Student: The target is a DUF695 domain-containing protein from Vibrio: MSLNLEETAWSIAQGRTPEYKFEIRFRQFKEKPPTTEYGQRLNIFWEMSDVLSNGFPNKSELDKLHDFENRLIEAVENDEFSIMSMVLTGNGERELVFHTPDPQEFVSRLSSMPQEQVPYPIQINLNEDPEWDYYFDEISNIRGA

The starting design is a 71-residue minibinder: VRRRRARRRRRYGFEDVEEEVEIDGILISLGPGIRLDELLDAFPDDTEVIYRGERMPAAEAKRRAREEAAR

Modelled complex:
């Protein structure tokens, strides 16, 4: 049965550490997501250049982020090949969290999508995460306000 | 959009990196169970990568990764 990502909802949580403020935009699933099928996690870290004093992106950086995120979602999520679960922003960095059955294909799609003259300022961590421990651990720290 | 409070744990320090490669300017860190040679199979053999600080074609990085795995 299709996952139907269009019917999932996004929520926003805000918090802080002793060092910085942060924001988590996270996807909420009506039913348990297919974590075993999408058992390979990619953490994509974007290092910002144009950062406000509070560690969040200014308008120019937001425009760059929106363009990159839209291209990436179109490349890896529109056909339900991958699922984006969270976007974490703060301390001059944005982290996108994706889950996929095939990290090789994910990286190939990322490399093949439209590029800019300057390389995207990203680093990628690839890990097995067949229960989505990263996602569920993170959202377990979110309290209803 | 609903706003909620969150408490953030350290983002890393719980996951080990077993291998790194740079492909097309993108640094990729591989955790346990992710094989570099399998990752590189998705790229043309002449793709330029940086592996262990050396610039080489993906085919060469694959061969070295396979040799390392075989000991």
């Amino acid at each position: 049965m299709s996952l139907n990502l269009e019917e999932t909802a996004w929520s926003i949580a805000q918090g802080r550490t002793p060092e910085y403020k942060f924001e988590i935009r996270f996807r909420q699933f009506k039913e348990k997501p297919p974590t075993t099928e999408y058992g390979q996690r990619l953490n994509i870290f974007w290092e910002m250049s144009d950062v406000l004093s509070n560690g969040f992106p200014n308008k120019s950086e937001l425009d760059k982020l929106h363009d990159f995120e839209n291209r990436l979602i179109e490349a890896v999520e529109n056909d339900e090949f991958s699922i984006m679960s969270m976007v974490l922003t703060g301390n001059g960095e944005r982290e996108l969290v994706f889950h996929t059955p095939d990290p090789q294909e994910f990286v190939s799609r990322l490399s093949s999508m439209p590029q800019e003259q300057v390389p995207y300022p990203i680093q990628i961590n690839l890990n097995e995460d067949p229960e989505w421990d990263y996602y569920f651990d993170e959202i377990s720290n979110i309290r209803g306000a | 959009v609903r706003r909620r409070r969150a408490r953030r744990r350290r983002r890393y320090g719980f996951e080990d990196v077993e291998e790194e490669v740079e492909i097309d300017g993108i640094l990729i860190s591989l955790g346990p169970g992710i094989r570099l040679d399998e990752l590189l199979d998705a790229f043309p053999d002449d793709t330029e990568v940086i592996y262990r600080g050396e610039r080489m074609p993906a085919a060469e990085a694959k061969r070295r990764a396979r040799e390392e795995a075989a000991r």

How does it sit?

Tutor: The binder's third strand pairs with a target strand, making backbone hydrogen bonds to Ile124 and Leu126. Its first helix lies against the target's Gln104 and Val107, while its arginine-rich beginning reaches the target's Glu93, Glu95 and Glu138. Every structure and change in binding here is predicted, not measured. Substitutions are always in the binder, and the residues they touch are the target's. The baseline is the best design so far.

Student: Binder Glu15 makes a salt bridge with target Arg41 and a hydrogen bond to Asn127, and Glu38 has a backbone hydrogen bond to Gln104. With Glu15 to Phe and Glu38 to Asp, what happens to binding?

Tutor: Predicted binding stays put, so neither is kept. The pose shifts, Asp38 only grazes Gln104, and Phe15 lies against Asn43, Phe45, Asn125 and Tyr134. New packing may offset the lost polar contacts.

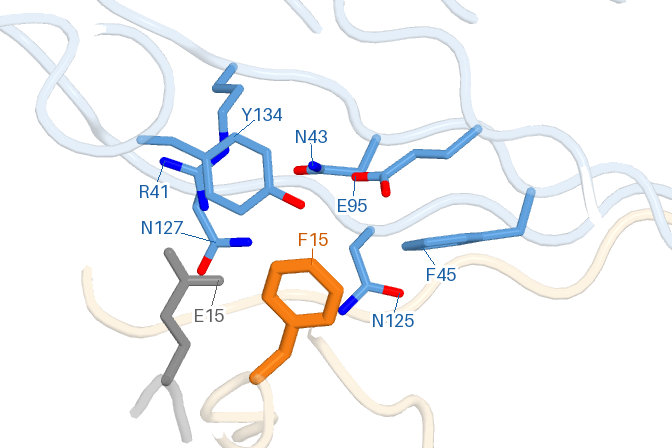
Glu15 to Phe near Arg41, Phe45 and Tyr134, with the old side chain gray, the new one orange and target residues blue. The close-ups each come from a single predicted structure, whose polar contacts are dashed; a bond that most other predictions lack is treated as absent in the text.

Student: Loop residue Gly31 shares a backbone hydrogen bond with Leu126. Does Gly31 to Ala bind more tightly or more loosely?

Tutor: More loosely, by prediction, and no reliable pose emerges. The end of the strand may need a backbone shape that glycine adopts most easily.

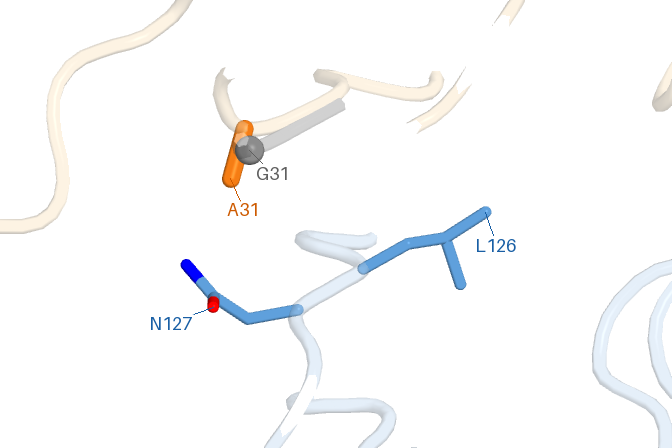
Gly31 to Ala, with target Leu126 and Asn127.

Student: First-strand Arg8 touches Phe22 and pairs with Glu95 and Glu138, while helical Leu39 touches Gln104 and Val107. Should Arg8 to Lys with Leu39 to Ile be avoided?

Tutor: No, it boosts predicted binding and becomes the baseline. In a shifted pose, Lys8 hydrogen-bonds to Gln123, Ile39 meets Pro103, Gln104 and Leu126, and binder Arg11 pairs with Glu138. Isoleucine may suit that largely nonpolar patch, but the credit cannot be divided.

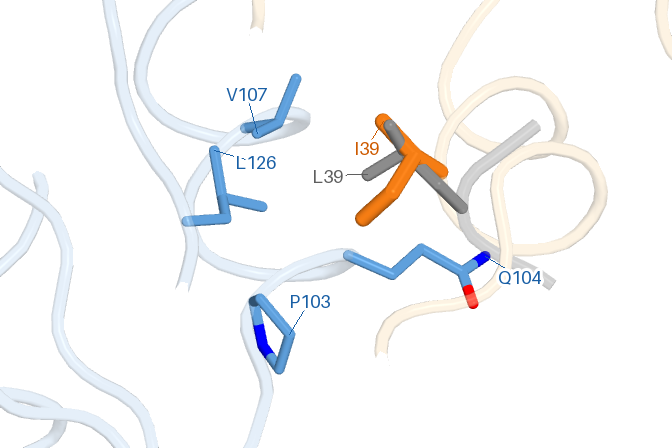
Leu39 to Ile, with target Pro103, Gln104, Val107 and Leu126.

Student: Lys8 now bonds to Gln123, and Glu38 just brushes Gln104. After Lys8 to Glu and Glu38 to Asp, how well does it bind?

Tutor: Probably far less well. The pose moves, Glu8 hardly reaches Tyr20, and binder Arg11 loses its salt bridge. A negative charge plausibly sits badly near the target's glutamates.

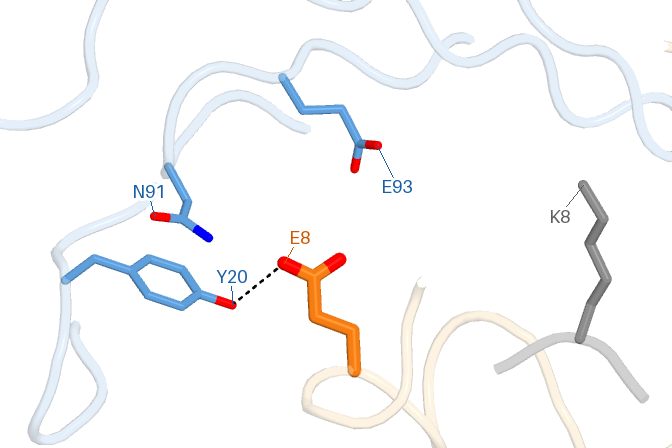
Lys8 to Glu near target Tyr20 and Glu93, with the old binder laid onto the new pose.

Student: Suppose those same residues change by Lys8 to Arg and Glu38 to Asp instead. What happens?

Tutor: Binding would probably weaken. As the pose shifts, Arg8 recovers Phe22, Glu95 and Glu138, but binder Arg11 loses Glu138. The arginines may compete, though Asp38 could also contribute.

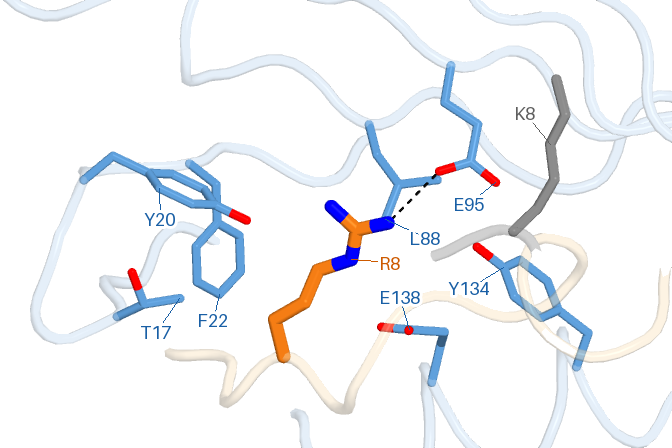
Lys8 to Arg near target Phe22, Glu95 and Glu138, with the old binder laid onto the new pose.

Student: Glu15 pairs with Arg41, and third-strand Leu30 rests on Leu126. What do Glu15 to Leu and Leu30 to Phe do to affinity?

Tutor: They lower the predicted affinity. Leu15 finds the surface Phe15 did, and Phe30 still touches only Leu126. Perhaps the packing fails to repay the lost salt bridge, or the ring fits poorly.

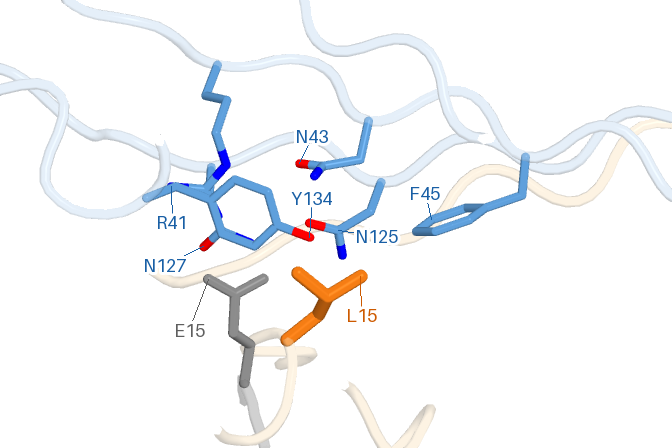
Glu15 to Leu, with target Arg41, Phe45 and Tyr134.

Student: Loop residue Tyr12 leans on Glu138. What happens to binding with Tyr12 to Gln?

Tutor: Predicted binding decreases sharply. Gln12 holds no lasting contact and the pose shifts, suggesting that the ring steadies this loop in the current baseline.

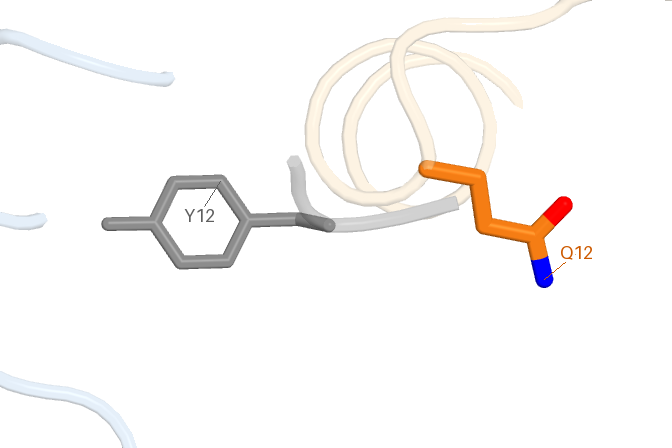
Tyr12 to Gln, with the old binder laid onto the new pose and no target residue close enough to draw.

Student: In the binder's loops, Ile34 touches Leu126 and Asn127, and Phe43 touches Val107. Is binding tighter or looser with Ile34 to Phe and Phe43 to Asp?

Tutor: Much looser in the prediction, with no dependable pose. Extra bulk at 34 or a charge against nonpolar Val107 could be responsible.

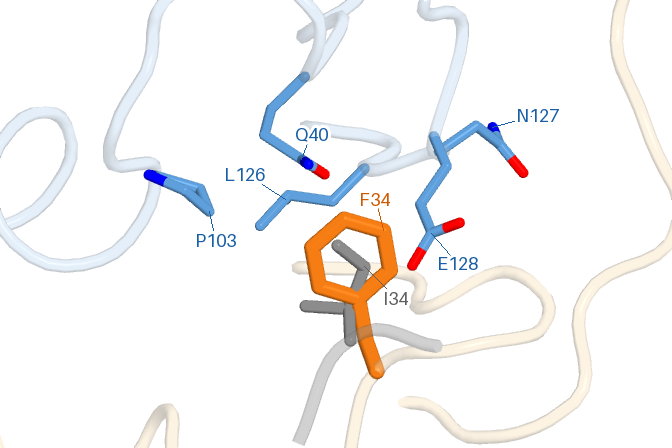
Ile34 to Phe, with target Pro103, Leu126 and Asn127.

Student: Third-strand Ile26 sits against Ile122 and Ile124, and Phe43 still covers Val107. Should Ile26 to Glu with Phe43 to Ile be avoided?

Tutor: Yes, predicted binding drops steeply, and the pose is again uncertain. Burying a charge against two isoleucines is probably costly, although the aromatic ring goes too.

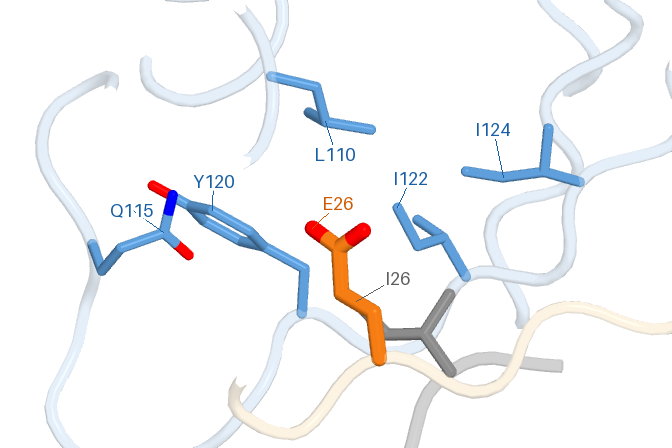
Ile26 to Glu near target Ile122 and Ile124, with the variant laid onto the earlier pose.

Student: Lys8 bonds to Gln123, and nearby Arg10 lies on Tyr134. How well does it bind after Lys8 to Arg and Arg10 to Ser?

Tutor: Probably about as well, so the baseline stands. Ser10 scarcely reaches Tyr134, but Arg8 hydrogen-bonds to Asn125 and binder Tyr12 to Asn141, which may compensate.

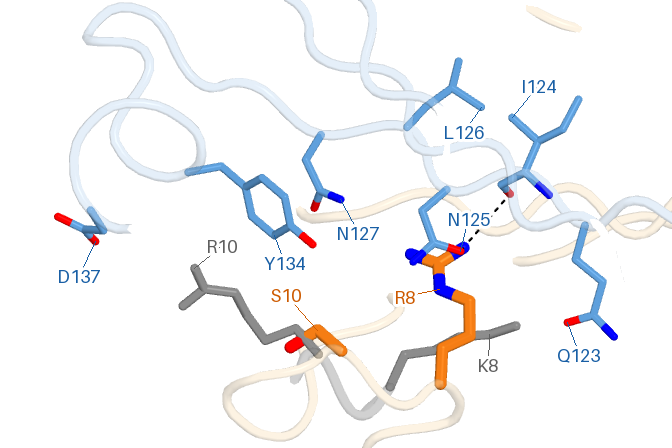
Lys8 to Arg and Arg10 to Ser, with target Gln123, Asn125 and Tyr134.

Student: Suppose Phe43, on Val107, changes alone, as Phe43 to Tyr. What happens?

Tutor: Binding would likely improve, and this becomes the baseline. Tyr43 keeps the ring against Val107 and adds a hydroxyl. The contacts do not explain the gain, since it finds no new partner and binder Arg11 loses its salt bridge.

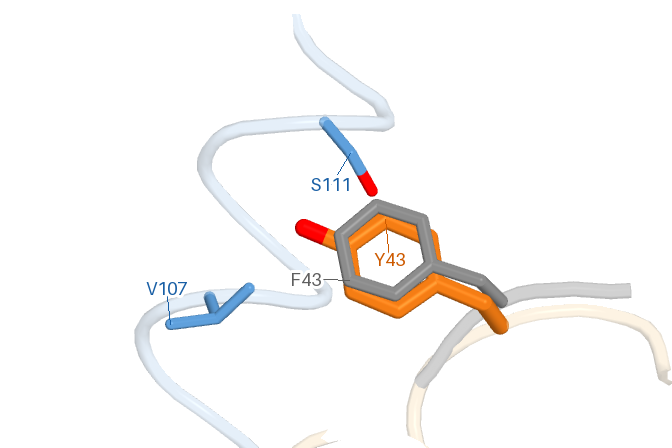
Phe43 to Tyr, with target Val107 and Ser111.

Student: Ile26 touches Ile122 and Ile124, and helical Asp41 skims Gln104. What do Ile26 to Leu and Asp41 to His do to affinity?

Tutor: They greatly lower the predicted affinity. Leu26 keeps both partners and His41 rests on Gln104, while binder Tyr12 loses a hydrogen bond to Glu138. That explains little, though isoleucine's branching near the backbone generally suits strands better than leucine's shape.

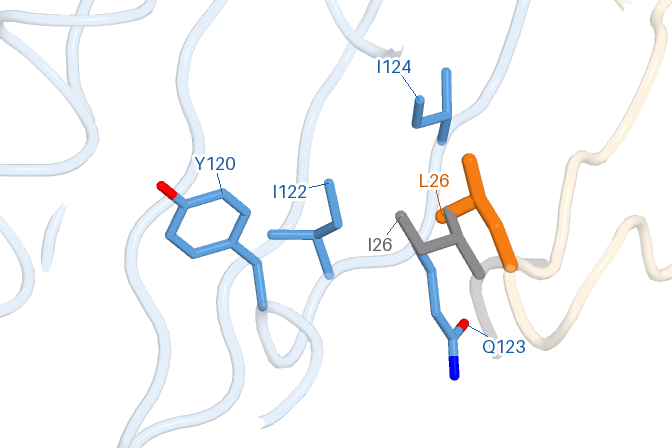
Ile26 to Leu, with target Ile122 and Ile124.

Student: Loop residue Asp24 barely reaches Pro119, and Glu38 barely reaches Gln104. What happens with Asp24 to Asn and Glu38 to Ile?

Tutor: Predicted binding increases, and both enter the baseline. Asn24 stays peripheral, while Ile38 packs against Gln104 and makes a backbone hydrogen bond to it. Binder Arg10 gains Phe45, and Lys8 releases Gln123. Closer packing may help, as may shedding two negative charges, but neither substitution is tested alone.

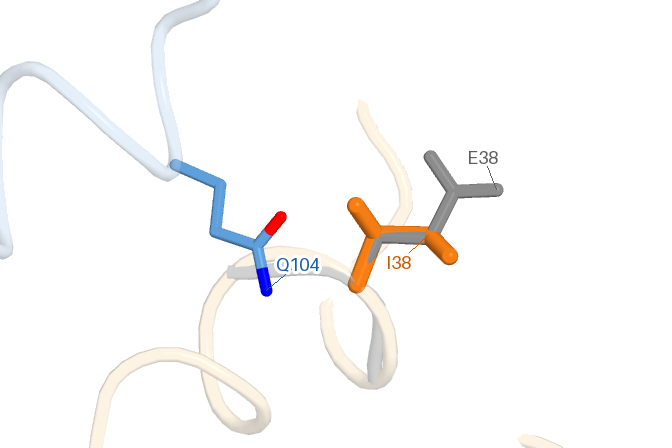
Glu38 to Ile, with target Gln104.

Student: Tyr12 now both leans on Glu138 and hydrogen-bonds to it. Does Tyr12 to Gln bind more tightly or more loosely than this baseline?

Tutor: Neither; it is predicted to bind about as well, and Tyr12 stays. This time Gln12 holds the hydrogen bond to Glu138. What seems to matter is keeping that contact, which depends on the surrounding design.

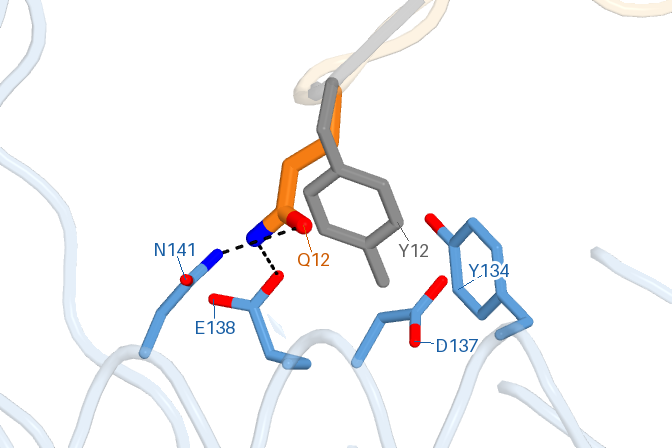
Tyr12 to Gln, with target Tyr134, Glu138 and Asn141.

Student: Loop residue Gly25 grazes Pro119, and Ile34 lies on Leu126 and Asn127. Should Gly25 to Phe with Ile34 to Glu be avoided?

Tutor: Yes, predicted binding falls a long way. The binder docks differently, with Phe25 at Gln14 and Glu34 at Lys30. Losing either a flexible glycine or a nonpolar contact could undo the original fit.

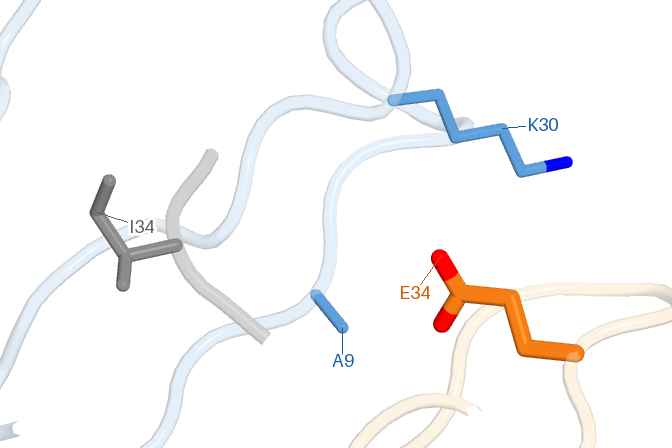
Ile34 to Glu near target Ala9 and Lys30, with the old binder laid onto the new pose.

Student: Glu15 still holds Arg41 and Asn127. After Glu15 to Ser alone, how well does it bind?

Tutor: Probably less well. Ser15 makes no stable contact, the pose shifts, and binder Arg10 and Tyr12 lose Phe45 and Glu138. Serine seems too small to replace the polar contacts with packing, as phenylalanine may have.

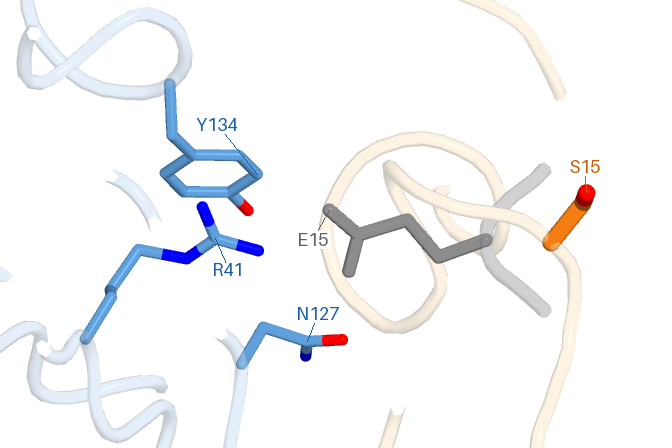
Glu15 to Ser, with target Arg41, Asn127 and Tyr134.

Student: Suppose Tyr12 to Arg and Glu15 to Pro are combined, altering the partners of Glu138, Arg41 and Asn127. What happens?

Tutor: Binding would probably weaken greatly. In a shifted pose, Arg12 finds no steady partner and Pro15 only brushes Asn127. Two anchors are lost, and proline may also distort the second strand.

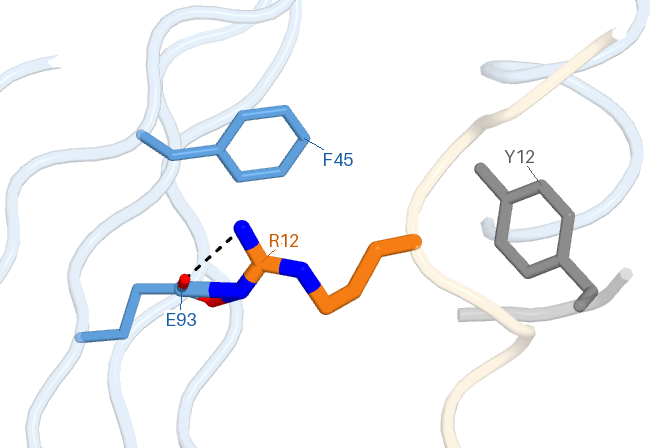
Tyr12 to Arg near target Phe45 and Glu93, with the old binder laid onto the new pose.

Student: Helical Ala42 sits against Ser108. What do Ala42 to Gly and Glu15 to Gln, opposite Arg41, do to affinity?

Tutor: They lower predicted affinity markedly. Gln15 loses the salt bridge, Gly42 hardly touches the target, and binder Tyr12 loses its hydrogen bond. Glutamate's charge probably matters, and glycine may loosen the helix.

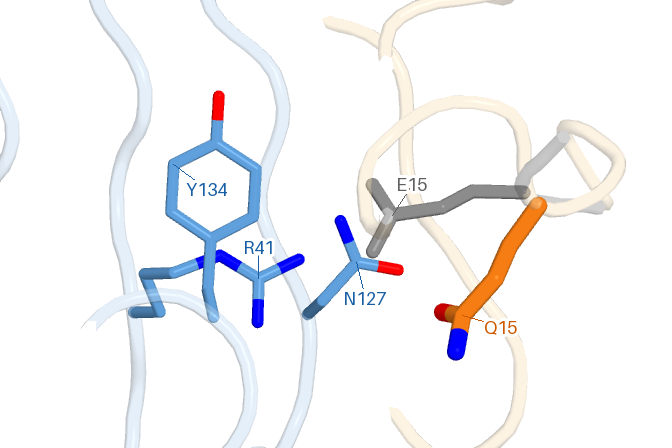
Glu15 to Gln, with target Arg41, Asn127 and Tyr134.

Student: Ser29 pairs through its backbone with Ile124 and Leu126, and Ala42 touches Ser108. What happens with Ser29 to Leu and Ala42 to Ser?

Tutor: Predicted binding decreases greatly. Leu29 keeps the pairing and touches Gln123 and Asn125, Ser42 hydrogen-bonds to Gln104's backbone, and binder Arg10 loses Phe45. The contacts offer no clear cause, though leucine may crowd its polar neighbors.

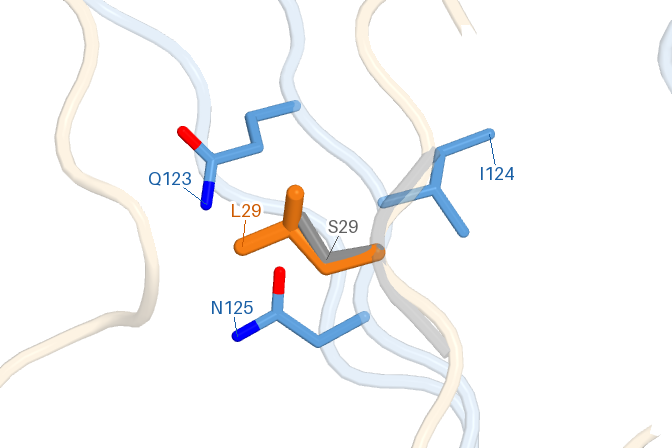
Ser29 to Leu, with target Gln123, Ile124 and Asn125.

Student: Which design is best overall?

Tutor: The one carrying Arg8 to Lys, Asp24 to Asn, Glu38 to Ile, Leu39 to Ile and Phe43 to Tyr. It has a confidently modelled interface and is predicted to bind far better than the start: VRRRRARKRRRYGFEDVEEEVEINGILISLGPGIRLDIILDAYPDDTEVIYRGERMPAAEAKRRAREEAAR

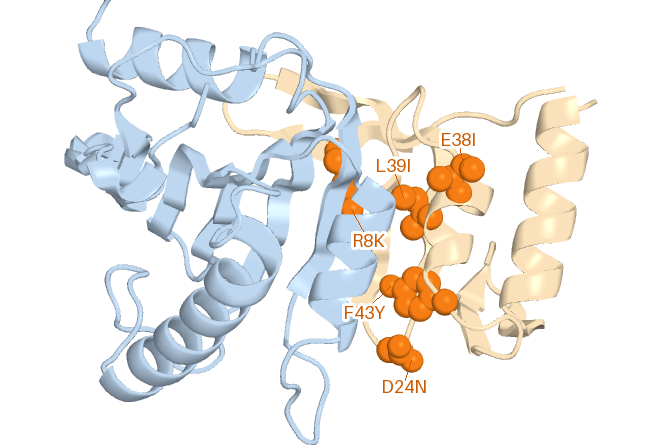
The final complex, with the target pale blue, the binder pale orange and side chains that differ from the start as orange spheres.

Student: What does this target want from a binder?

Tutor: The predictions favor a strand paired with the target's Ile124 and Leu126, with binder Ile26, Ile28, Leu30 and Ile34 providing nonpolar packing, a small Ser29, and Gly31 at the strand's end. Beside the target's helix, they favor binder Ile38 and Ile39 around Pro103 and Gln104, Ala42 against Ser108, and Tyr43 on Val107. On the polar side, they favor binder Glu15 opposite Arg41, a residue at 12 that holds Glu138, and positive charges at 8 and 11.

They argue against alanine at 31 and serine at 15. Acidic residues at 8, 26, 34 or 43, leucine at 26 or 29, and replacements for Ala42 also look unfavorable, though that evidence comes only from paired substitutions.